# A nanobody on a YfiR family protein, one substitution at a time

The target is a YfiR family protein from Rhodocyclaceae, and the binder is a nanobody of 112 residues.

Target sequence: MRPASLFRRLLCASAAVFAAAAGAQAQQVPEHDLKAAFIYNFVQFTQWPKDTLKGPSLTVCASQGSALYMALQAVSGKVVNERRIVLLPLADANAGDCQVVVATEGDRPRVAAIRRASEGGAVLTVTDDADLIREGMMIGMAVDAGRMSFIVDNTRAGRAGLVISSRLLRLAKSVQ

Starting nanobody sequence: EVQLVESGGGLVQAGGSLRLSCVASGITIESEIMAWYRQPPGNERDWVATIVYDFTLYADSVKGRFTVSRDNAKNTLYLQMNSLEPEDTATYYCWDYQKNIWGQGTLVTVSS

The two are predicted to dock like this:
Amino acid sequence: MRPASLFRRLLCASAAVFAAAAGAQAQQVPEHDLKAAFIYNFVQFTQWPKDTLKGPSLTVCASQGSALYMALQAVSGKVVNERRIVLLPLADANAGDCQVVVATEGDRPRVAAIRRASEGGAVLTVTDDADLIREGMMIGMAVDAGRMSFIVDNTRAGRAGLVISSRLLRLAKSVQ
Amino acid sequence: EVQLVESGGGLVQAGGSLRLSCVASGITIESEIMAWYRQPPGNERDWVATIVYDFTLYADSVKGRFTVSRDNAKNTLYLQMNSLEPEDTATYYCWDYQKNIWGQGTLVTVSS
Repeated sequence: MRPASLFRRLLCASAAVFAAAAGAQAQQVPEHDLKAAFIYNFVQFTQWPKDTLKGPSLTVCASQGSALYMALQAVSGKVVNERRIVLLPLADANAGDCQVVVATEGDRPRVAAIRRASEGGAVLTVTDDADLIREGMMIGMAVDAGRMSFIVDNTRAGRAGLVISSRLLRLAKSVQ
Repeated sequence: EVQLVESGGGLVQAGGSLRLSCVASGITIESEIMAWYRQPPGNERDWVATIVYDFTLYADSVKGRFTVSRDNAKNTLYLQMNSLEPEDTATYYCWDYQKNIWGQGTLVTVSS
């Protein structure tokens, strides 16, 4: 009897155990898909001044190439408050044409430009970097202990002419 | 006290349908982020679906076959499961996202 046959059987059994354990990995809600779902609801529960909405669309802008932009594809084309959501790549030149601007951590160097482009227009500024709220973003989304929450600067939103429903504010971790 | 109670599980043949219910007490589900998870035998809990007000999210494995919904008057979350496959065999749990509260689960067995 060759000892190699017993050794091969033990190795095969060990490999099967490792393969089974690897297949047991729990699946969780994709973080960026959940953020996109929150952004959809930010649109649904925010009112823009009537004179700032033209045509049949509500434009959401985010940095093309970010994971959040890809997740926002699921929001694009949905009709909310009689307007179709349109997702566009964020660029400095078009930020003033957006009803929602979504800034990520990679956008920190241009947050001042985003604020300037959104001044005088009612633009809901949203970030998934909670520190950017201190830079003048109206809504910050954050993950804490594996759960997502958001905070709202409702005073700043109000000064921009935006009205955020109390239904959304009740879900917020904090409101100022 | 917040409680979530699932029901509607059972044995079903492949290709069949089931509707699961999750009755909530101590919360108002209309204002909660709610989810369905499942635990296949010998595995960890896997995400199935989440509902955030009017927006629904689905795992790729169930997209197009499962539908999450709620009845606010009954304070009940539903999972409609169509075109069931043996791989859908699991204990199904509802979950309140913000409060991190789980139900006790309902077993779904899909036979080939």

Residues are numbered sequentially along each chain, not by an antibody scheme. Structures and outcomes alike were computed, not measured: each effect reported here rests on how a structure prediction model scored the interface.

In the starting model, CDR2 lay across the target's helices. The binder's F55 sat among A37, Y40, A74, V75 and K78, L57 met D33, L34 and A37, and V52 and Y53 covered the ground between F38 and L171. From CDR1, E30 formed a salt bridge with the target's R167, while I33 rested on F38. CDR3 placed Y97 against L34, R147 and M148. The framework took part too: Y37, E44, D46 and W47 lined up along the target loop from A26 to P30.

## D54S with A59Q

The first candidate joined two CDR2 substitutions, D54S and A59Q. The predicted effect was neutral, and the starting design stayed as the running best. D54 had contacted the target's Q44 and hydrogen-bonded to it; S54 kept the hydrogen bond but lost the broader contact. A59 had only grazed Q27, and Q59 lay more fully against it. A small loss beside a small gain may explain the level result, though the pair was not separated.

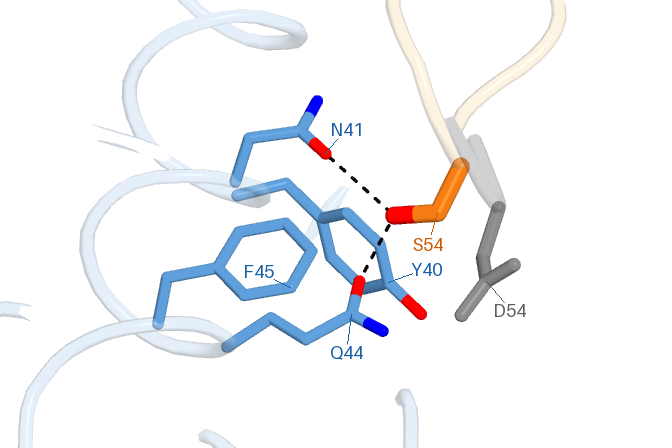
Close-up of D54S, with the old side chain in gray, the new one in orange, and the target's Y40, N41, Q44 and F45 in blue. Only one of the repeated predictions is pictured each time, with dashes for its possible hydrogen bonds; the text follows the consensus of the predictions, so the two can differ.

## L57Y

Next came L57Y, also in CDR2, and it was predicted to impair binding severely. The running best did not change. L57 had rested on the target's D33, L34 and A37. Y57 touched V29 and D33 instead, with a hydrogen bond from its side chain to the backbone of D33. The whole pose shifted, and the framework's E44 and D46 lost contacts with A26 and Q27. The likely reason is size: tyrosine is bulkier than leucine, and the new hydrogen bond did not make up for the displacement.

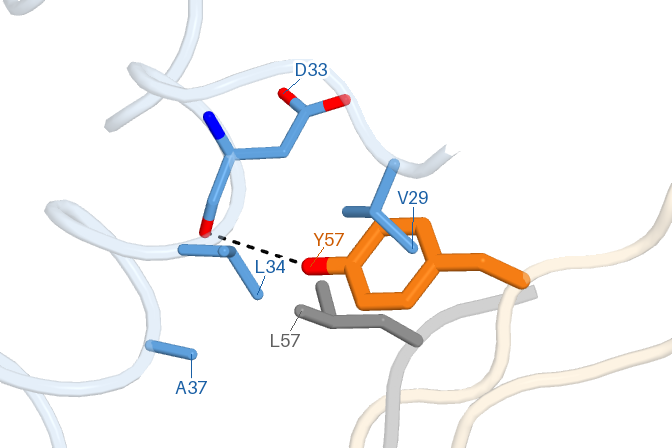
Close-up of L57Y, with the target's V29, D33, L34 and A37.

## S31D

S31D, in CDR1, was predicted to improve binding, and it became the running best. S31 had done little more than brush the target's L171. D31 formed a salt bridge with R170, and neighboring E30 gained contact with R167 as well. An acidic side chain plausibly suits this spot because two arginines stand close together there.

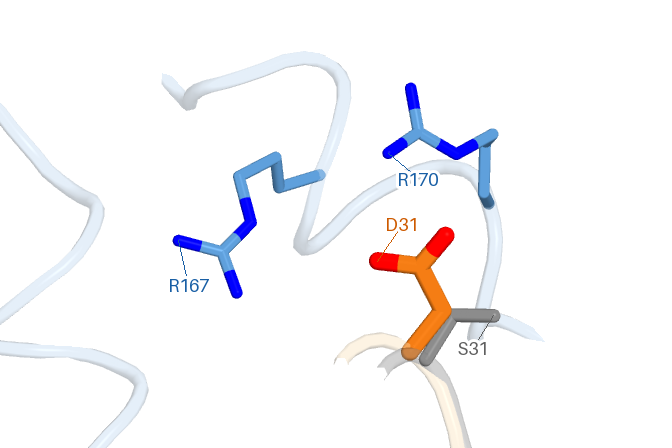
Close-up of S31D, with the target's R167 and R170.

## D31Y with Q98V

This candidate replaced the new aspartate, D31Y, and added Q98V in CDR3. The modelled interface neither improved nor deteriorated clearly, so D31 and Q98 stayed. Y31 gave up the salt bridge with R170 but lay against the target's F45 and R167 and hydrogen-bonded to R167. V98 lost Q98's contact with L171, while its backbone hydrogen-bonded to R147. Elsewhere, E30 lost its salt bridge with R167. Aromatic contact may have offset the lost charge pairing, but with two edits at once that remains a guess.

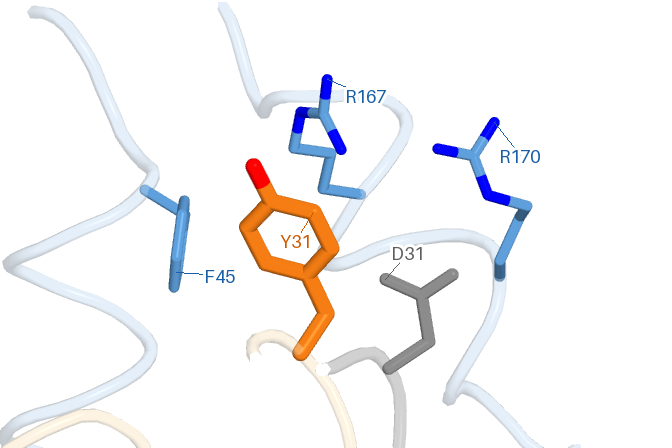
Close-up of D31Y, with the target's F45, R167 and R170.

## F55Y

F55Y altered the CDR2 residue set among the target's helices. Its predicted effect was positive, and Y55 was carried forward beside D31. The contacts do not show why. Both F55 and Y55 met A37, Y40, V75 and K78, and the only listed change was that V52 lost its contact with A37. Tyrosine keeps the aromatic ring and adds a hydroxyl, but no new hydrogen bond appeared in the model.

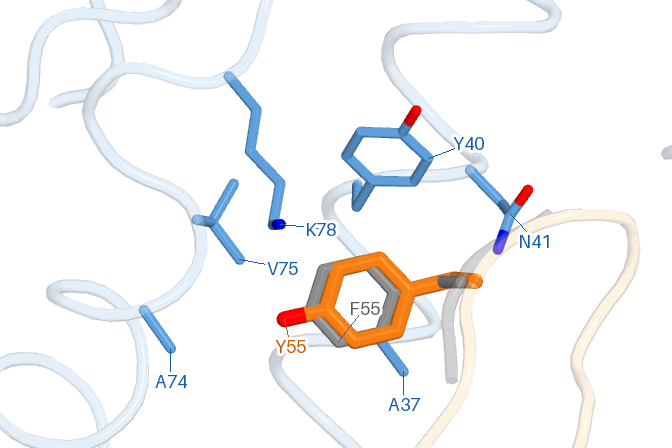
Close-up of F55Y, with the target's A37, Y40, N41, A74, V75 and K78.

## Q98L

In CDR3, Q98L left the prediction about where it was, and Q98 was retained. Q98 had made only slight contact with the target's R147 and L171. L98 reached S149 and settled more firmly on L171. Apolar contact with a leucine is reasonable chemistry, yet here it brought no clear predicted gain.

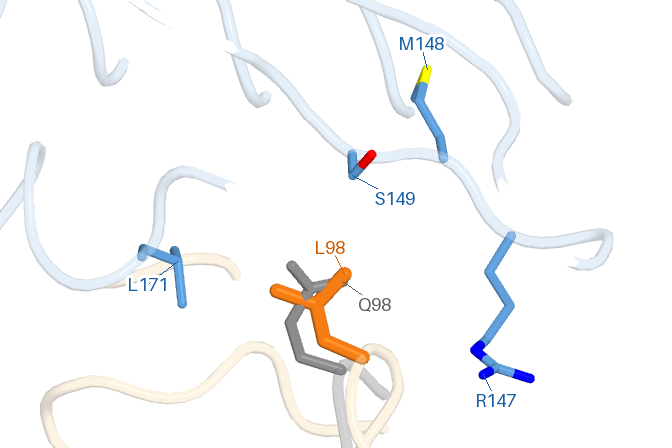
Close-up of Q98L, with the target's R147, M148, S149 and L171.

## Y53H

Y53H, in CDR2, was predicted to destabilize the complex, so Y53 stayed in the running best. Y53 had spanned the target's N41, F45, R167 and L171, and its side chain had hydrogen-bonded to the backbone of R167. H53 kept only F45. V52 picked up contact with N41, which evidently did not compensate. Histidine is smaller and more polar than tyrosine, which probably explains the poorer cover over this partly apolar patch.

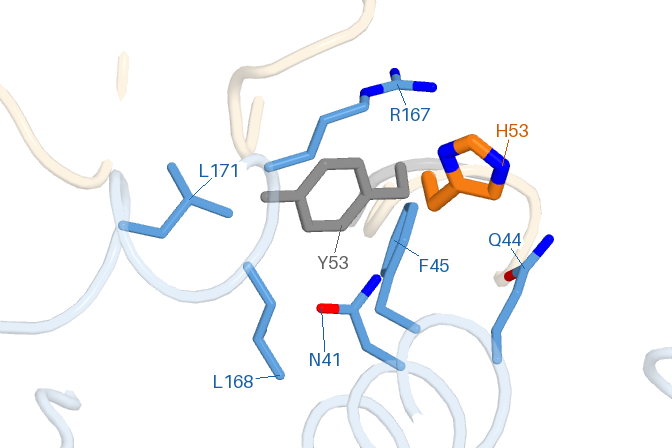
Close-up of Y53H, with the target's N41, Q44, F45, R167, L168 and L171.

## V52A

With V52A, one position earlier in the same loop, the modelled interface deteriorated, and V52 was kept. V52 had rested on the target's F38 while its backbone hydrogen-bonded to N41. A52 held on to the backbone bond but lost F38. New hydrogen bonds appeared from E30 to R167 and from D54 to N41 and Q44, while Y53 lost F45 and R167. Alanine was probably too small to fill the space beside F38.

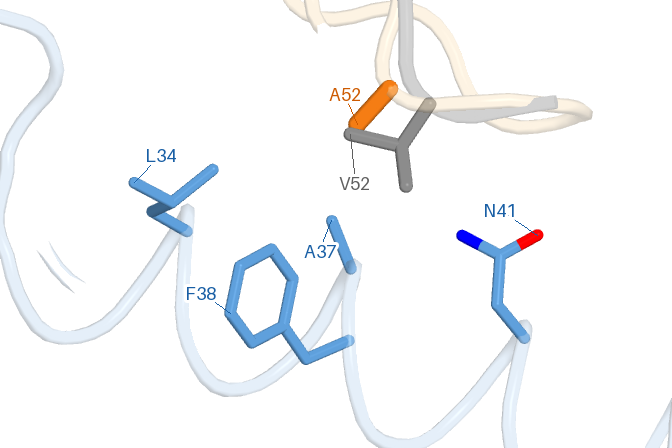
Close-up of V52A, with the target's L34, A37, F38 and N41.

## I33W

I33W put a much larger side chain into CDR1, and the predicted effect was negative. I33 remained. On contacts alone this is puzzling: W33 kept the target's F38 and L171 and added F150. In CDR3, the backbone hydrogen bond to R147 passed from Y97 to Q98. Tryptophan's bulk may have carried a cost that the contacts do not reveal.

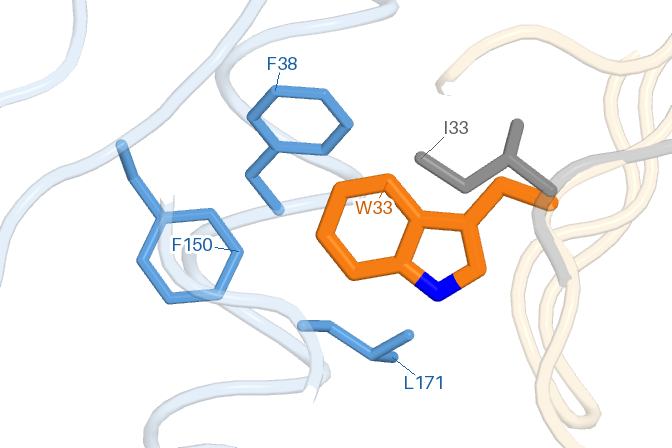
Close-up of I33W, with the target's F38, F150 and L171.

## V52N with Y55N

Two CDR2 positions changed together here, V52N and Y55N. The candidate was predicted to be far worse than the running best, which again held. The model could not place these residues reliably against the target, so there are no new contacts to interpret. What had been there was V52 on F38, with its backbone bonded to N41, and Y55 among A37, Y40, V75 and K78. Asparagine is smaller than tyrosine and more polar than either original residue, so lost apolar cover is a fair suspicion, but the two edits cannot be told apart.

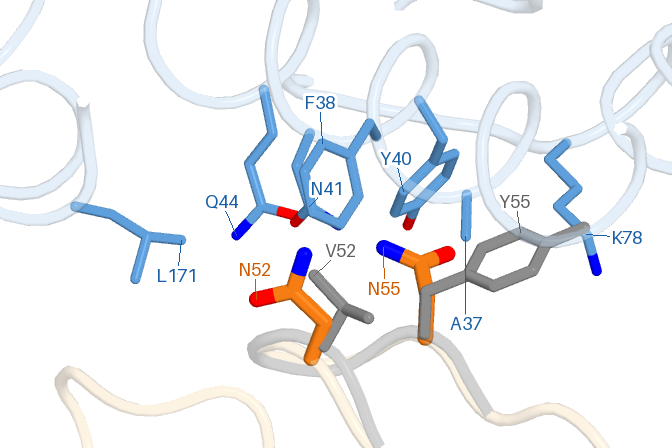
Close-up of V52N and Y55N laid onto the earlier design's pose, with the target's A37, F38, Y40, N41, Q44, K78 and L171.

## D31K with I33F

In CDR1, D31K was combined with I33F, and the pair was predicted to impair binding by a wide margin. D31 and I33 were kept. D31 had by now been touching R167, R170 and L171 only lightly; K31 brought a positive charge close to the target's R170. F33 retained I33's contacts with F38 and L171. Further off, W95 lost R147, and D54 gained a hydrogen bond to Q44. Charge repulsion at position 31 is the natural suspect, though I33F was never tried alone.

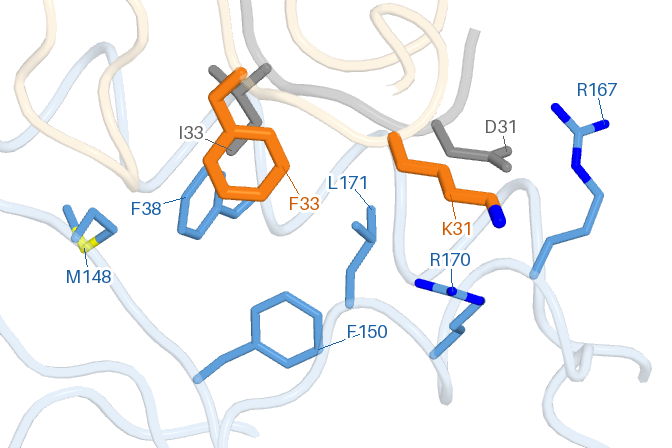
Close-up of D31K and I33F, with the target's F38, M148, F150, R167, R170 and L171.

## Y53F with Y97T

This candidate paired Y53F in CDR2 with Y97T in CDR3. It was predicted to stabilize the complex, and both substitutions entered the running best. F53 kept contact with the target's N41, F45, R167 and L171 but lost the side-chain hydrogen bond to the backbone of R167. T97 gave up Y97's contacts with L34, R147 and M148, keeping only its backbone hydrogen bond to R147. L57 regained A37, and Q98 added a backbone hydrogen bond to R147. On the contacts, this looks more like loss than gain, so they leave the improvement unexplained.

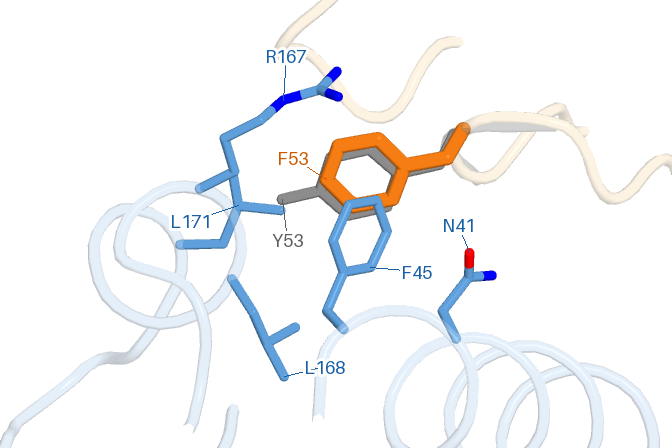
Close-up of Y53F, with the target's N41, F45, R167, L168 and L171.

## V52L with N100Q

V52L came with N100Q in CDR3, and the modelled interface deteriorated. V52 and N100 stayed. L52 still touched the target's F38 and N41, but its backbone hydrogen bond to N41 was gone. N100 had lain against R147, which Q100 only skimmed. W95 and T97 also lost their contacts with R147. The extra length of both side chains may have disturbed the fit; which one mattered more is unknown.

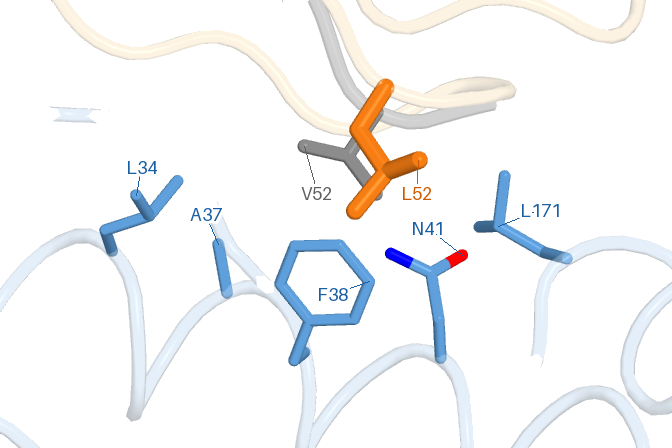
Close-up of V52L, with the target's L34, A37, F38, N41 and L171.

## A59V

A59V, at the edge of CDR2, made no clear difference to the prediction, and A59 remained. Both A59 and V59 met the target's Q27 only in passing. F53 gained contact with L168, without visible benefit. A position with so little contact probably has little influence.

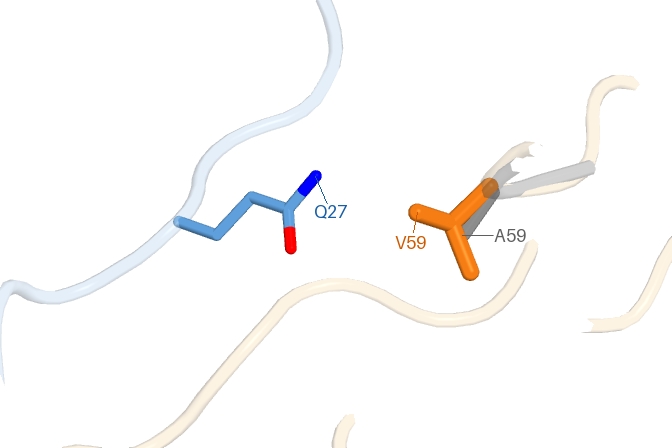
Close-up of A59V, with the target's Q27.

## V52T

V52T was predicted to bind about as well as the running best, which kept its valine. T52 stayed against the target's F38, retained the backbone hydrogen bond to N41, and added one from its side chain to the same residue. D54 also gained a hydrogen bond to Q44. Threonine is close to valine in size, which may be why the exchange was tolerated.

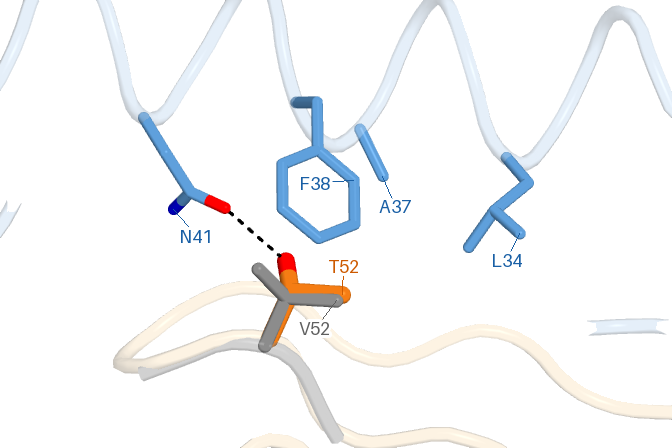
Close-up of V52T, with the target's L34, A37, F38 and N41.

## D54L

Replacing a charged CDR2 residue with an apolar one, D54L had no clear predicted effect, and D54 stayed. D54 had only brushed the target's Q44; L54 brushed N41 and Q44. With contact this light, the change in polarity had little to act on.

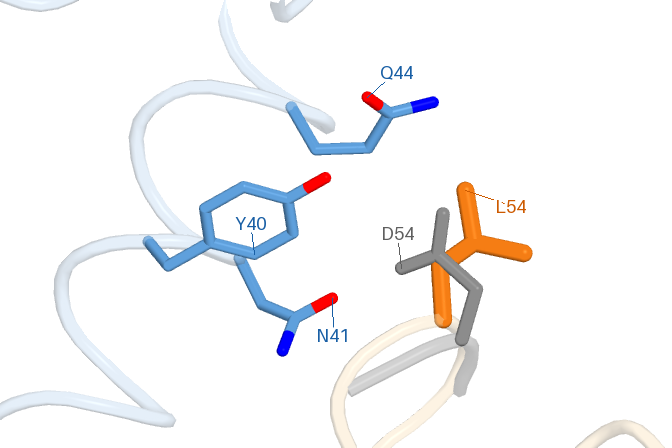
Close-up of D54L, with the target's Y40, N41 and Q44.

## Y55D

Y55D was predicted to impair binding, so Y55 was kept. The aromatic ring had covered the target's A37, Y40, V75 and K78. D55 lost all four and hydrogen-bonded to N41 instead, while V52 lost its own backbone bond to N41. F53 gained L168. A small, charged side chain is probably a poor replacement for a ring in this partly apolar pocket, and no salt bridge with K78 appeared.

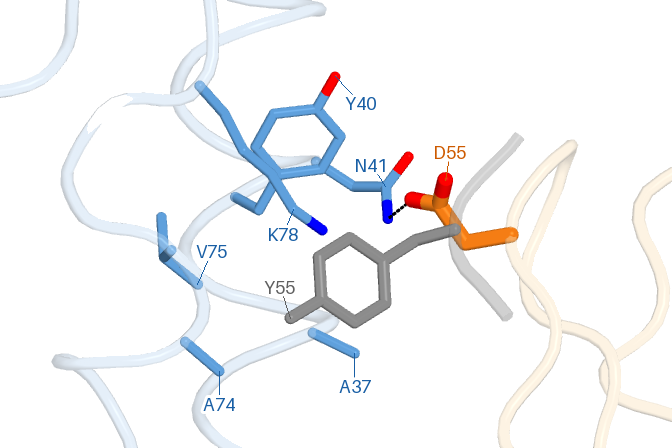
Close-up of Y55D, with the target's A37, Y40, N41, A74, V75 and K78.

## F53Y

F53Y returned tyrosine to CDR2 while T97 stayed in place. The prediction hardly moved, and F53 was retained. Y53 touched the same target residues, N41, F45, R167 and L171, and regained the side-chain hydrogen bond to the backbone of R167. That bond therefore seems to add little. The result also bears on the earlier pair: with T97 present, tyrosine and phenylalanine were about equal, which points to Y97T as the main source of that gain.

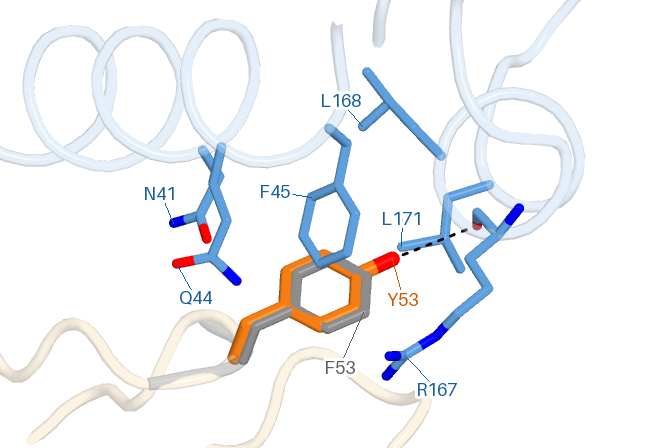
Close-up of F53Y, with the target's N41, Q44, F45, R167, L168 and L171.

## The final design

The overall best was the candidate that brought in Y53F and Y97T, on top of S31D and F55Y. It was predicted to be far better than the starting design, with a confidently modelled interface.

Final nanobody sequence: EVQLVESGGGLVQAGGSLRLSCVASGITIEDEIMAWYRQPPGNERDWVATIVFDYTLYADSVKGRFTVSRDNAKNTLYLQMNSLEPEDTATYYCWDTQKNIWGQGTLVTVSS

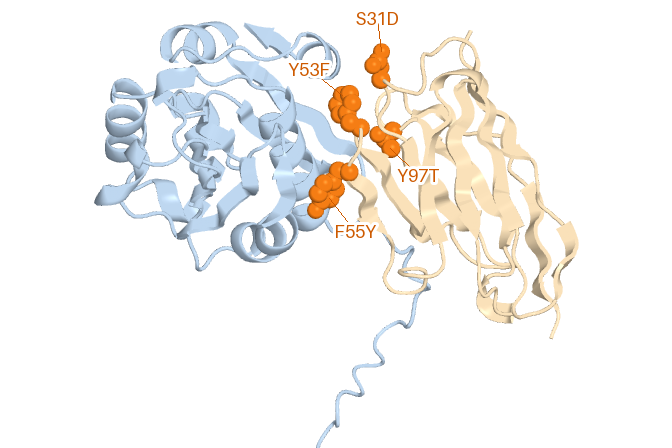
The whole final complex, with the target in pale blue, the binder in pale orange, and the side chains that differ from the start as orange spheres.

## What this target wants from a binder

The predictions favor a CDR2 that covers the target's helices with side chains of the right size. Position 55 wants an aromatic ring, with tyrosine ahead of phenylalanine; aspartate was worse, and asparagine failed in a pair. Position 53 accepts phenylalanine or tyrosine, but not histidine. Position 52 suits valine or threonine beside F38. Alanine fell short there, while leucine and asparagine appeared only in losing pairs. Leucine fits position 57, where tyrosine displaced the pose.

In CDR1, the target's R167 and R170 favor an acidic residue at position 31. Tyrosine held level in a pair, while lysine belonged to a pair that did far worse, so positive charge is best avoided there. Isoleucine is the safe choice at 33: tryptophan was worse, and phenylalanine was tested only alongside that lysine.

In CDR3, threonine at 97 appears better than tyrosine, for reasons the contacts do not show. Position 98 is tolerant, and N100 is worth keeping, with the caution that its only replacement came with another edit. Positions 54 and 59 touch the target lightly and offer little to gain. The framework contacts along the A26 to P30 loop were never varied directly, but they weakened when the pose shifted, so they are sensible to preserve.

The broader lesson is that more contacts did not always mean a better prediction. Fit and charge were the better guides, and whether any of these designs really binds remains to be tested.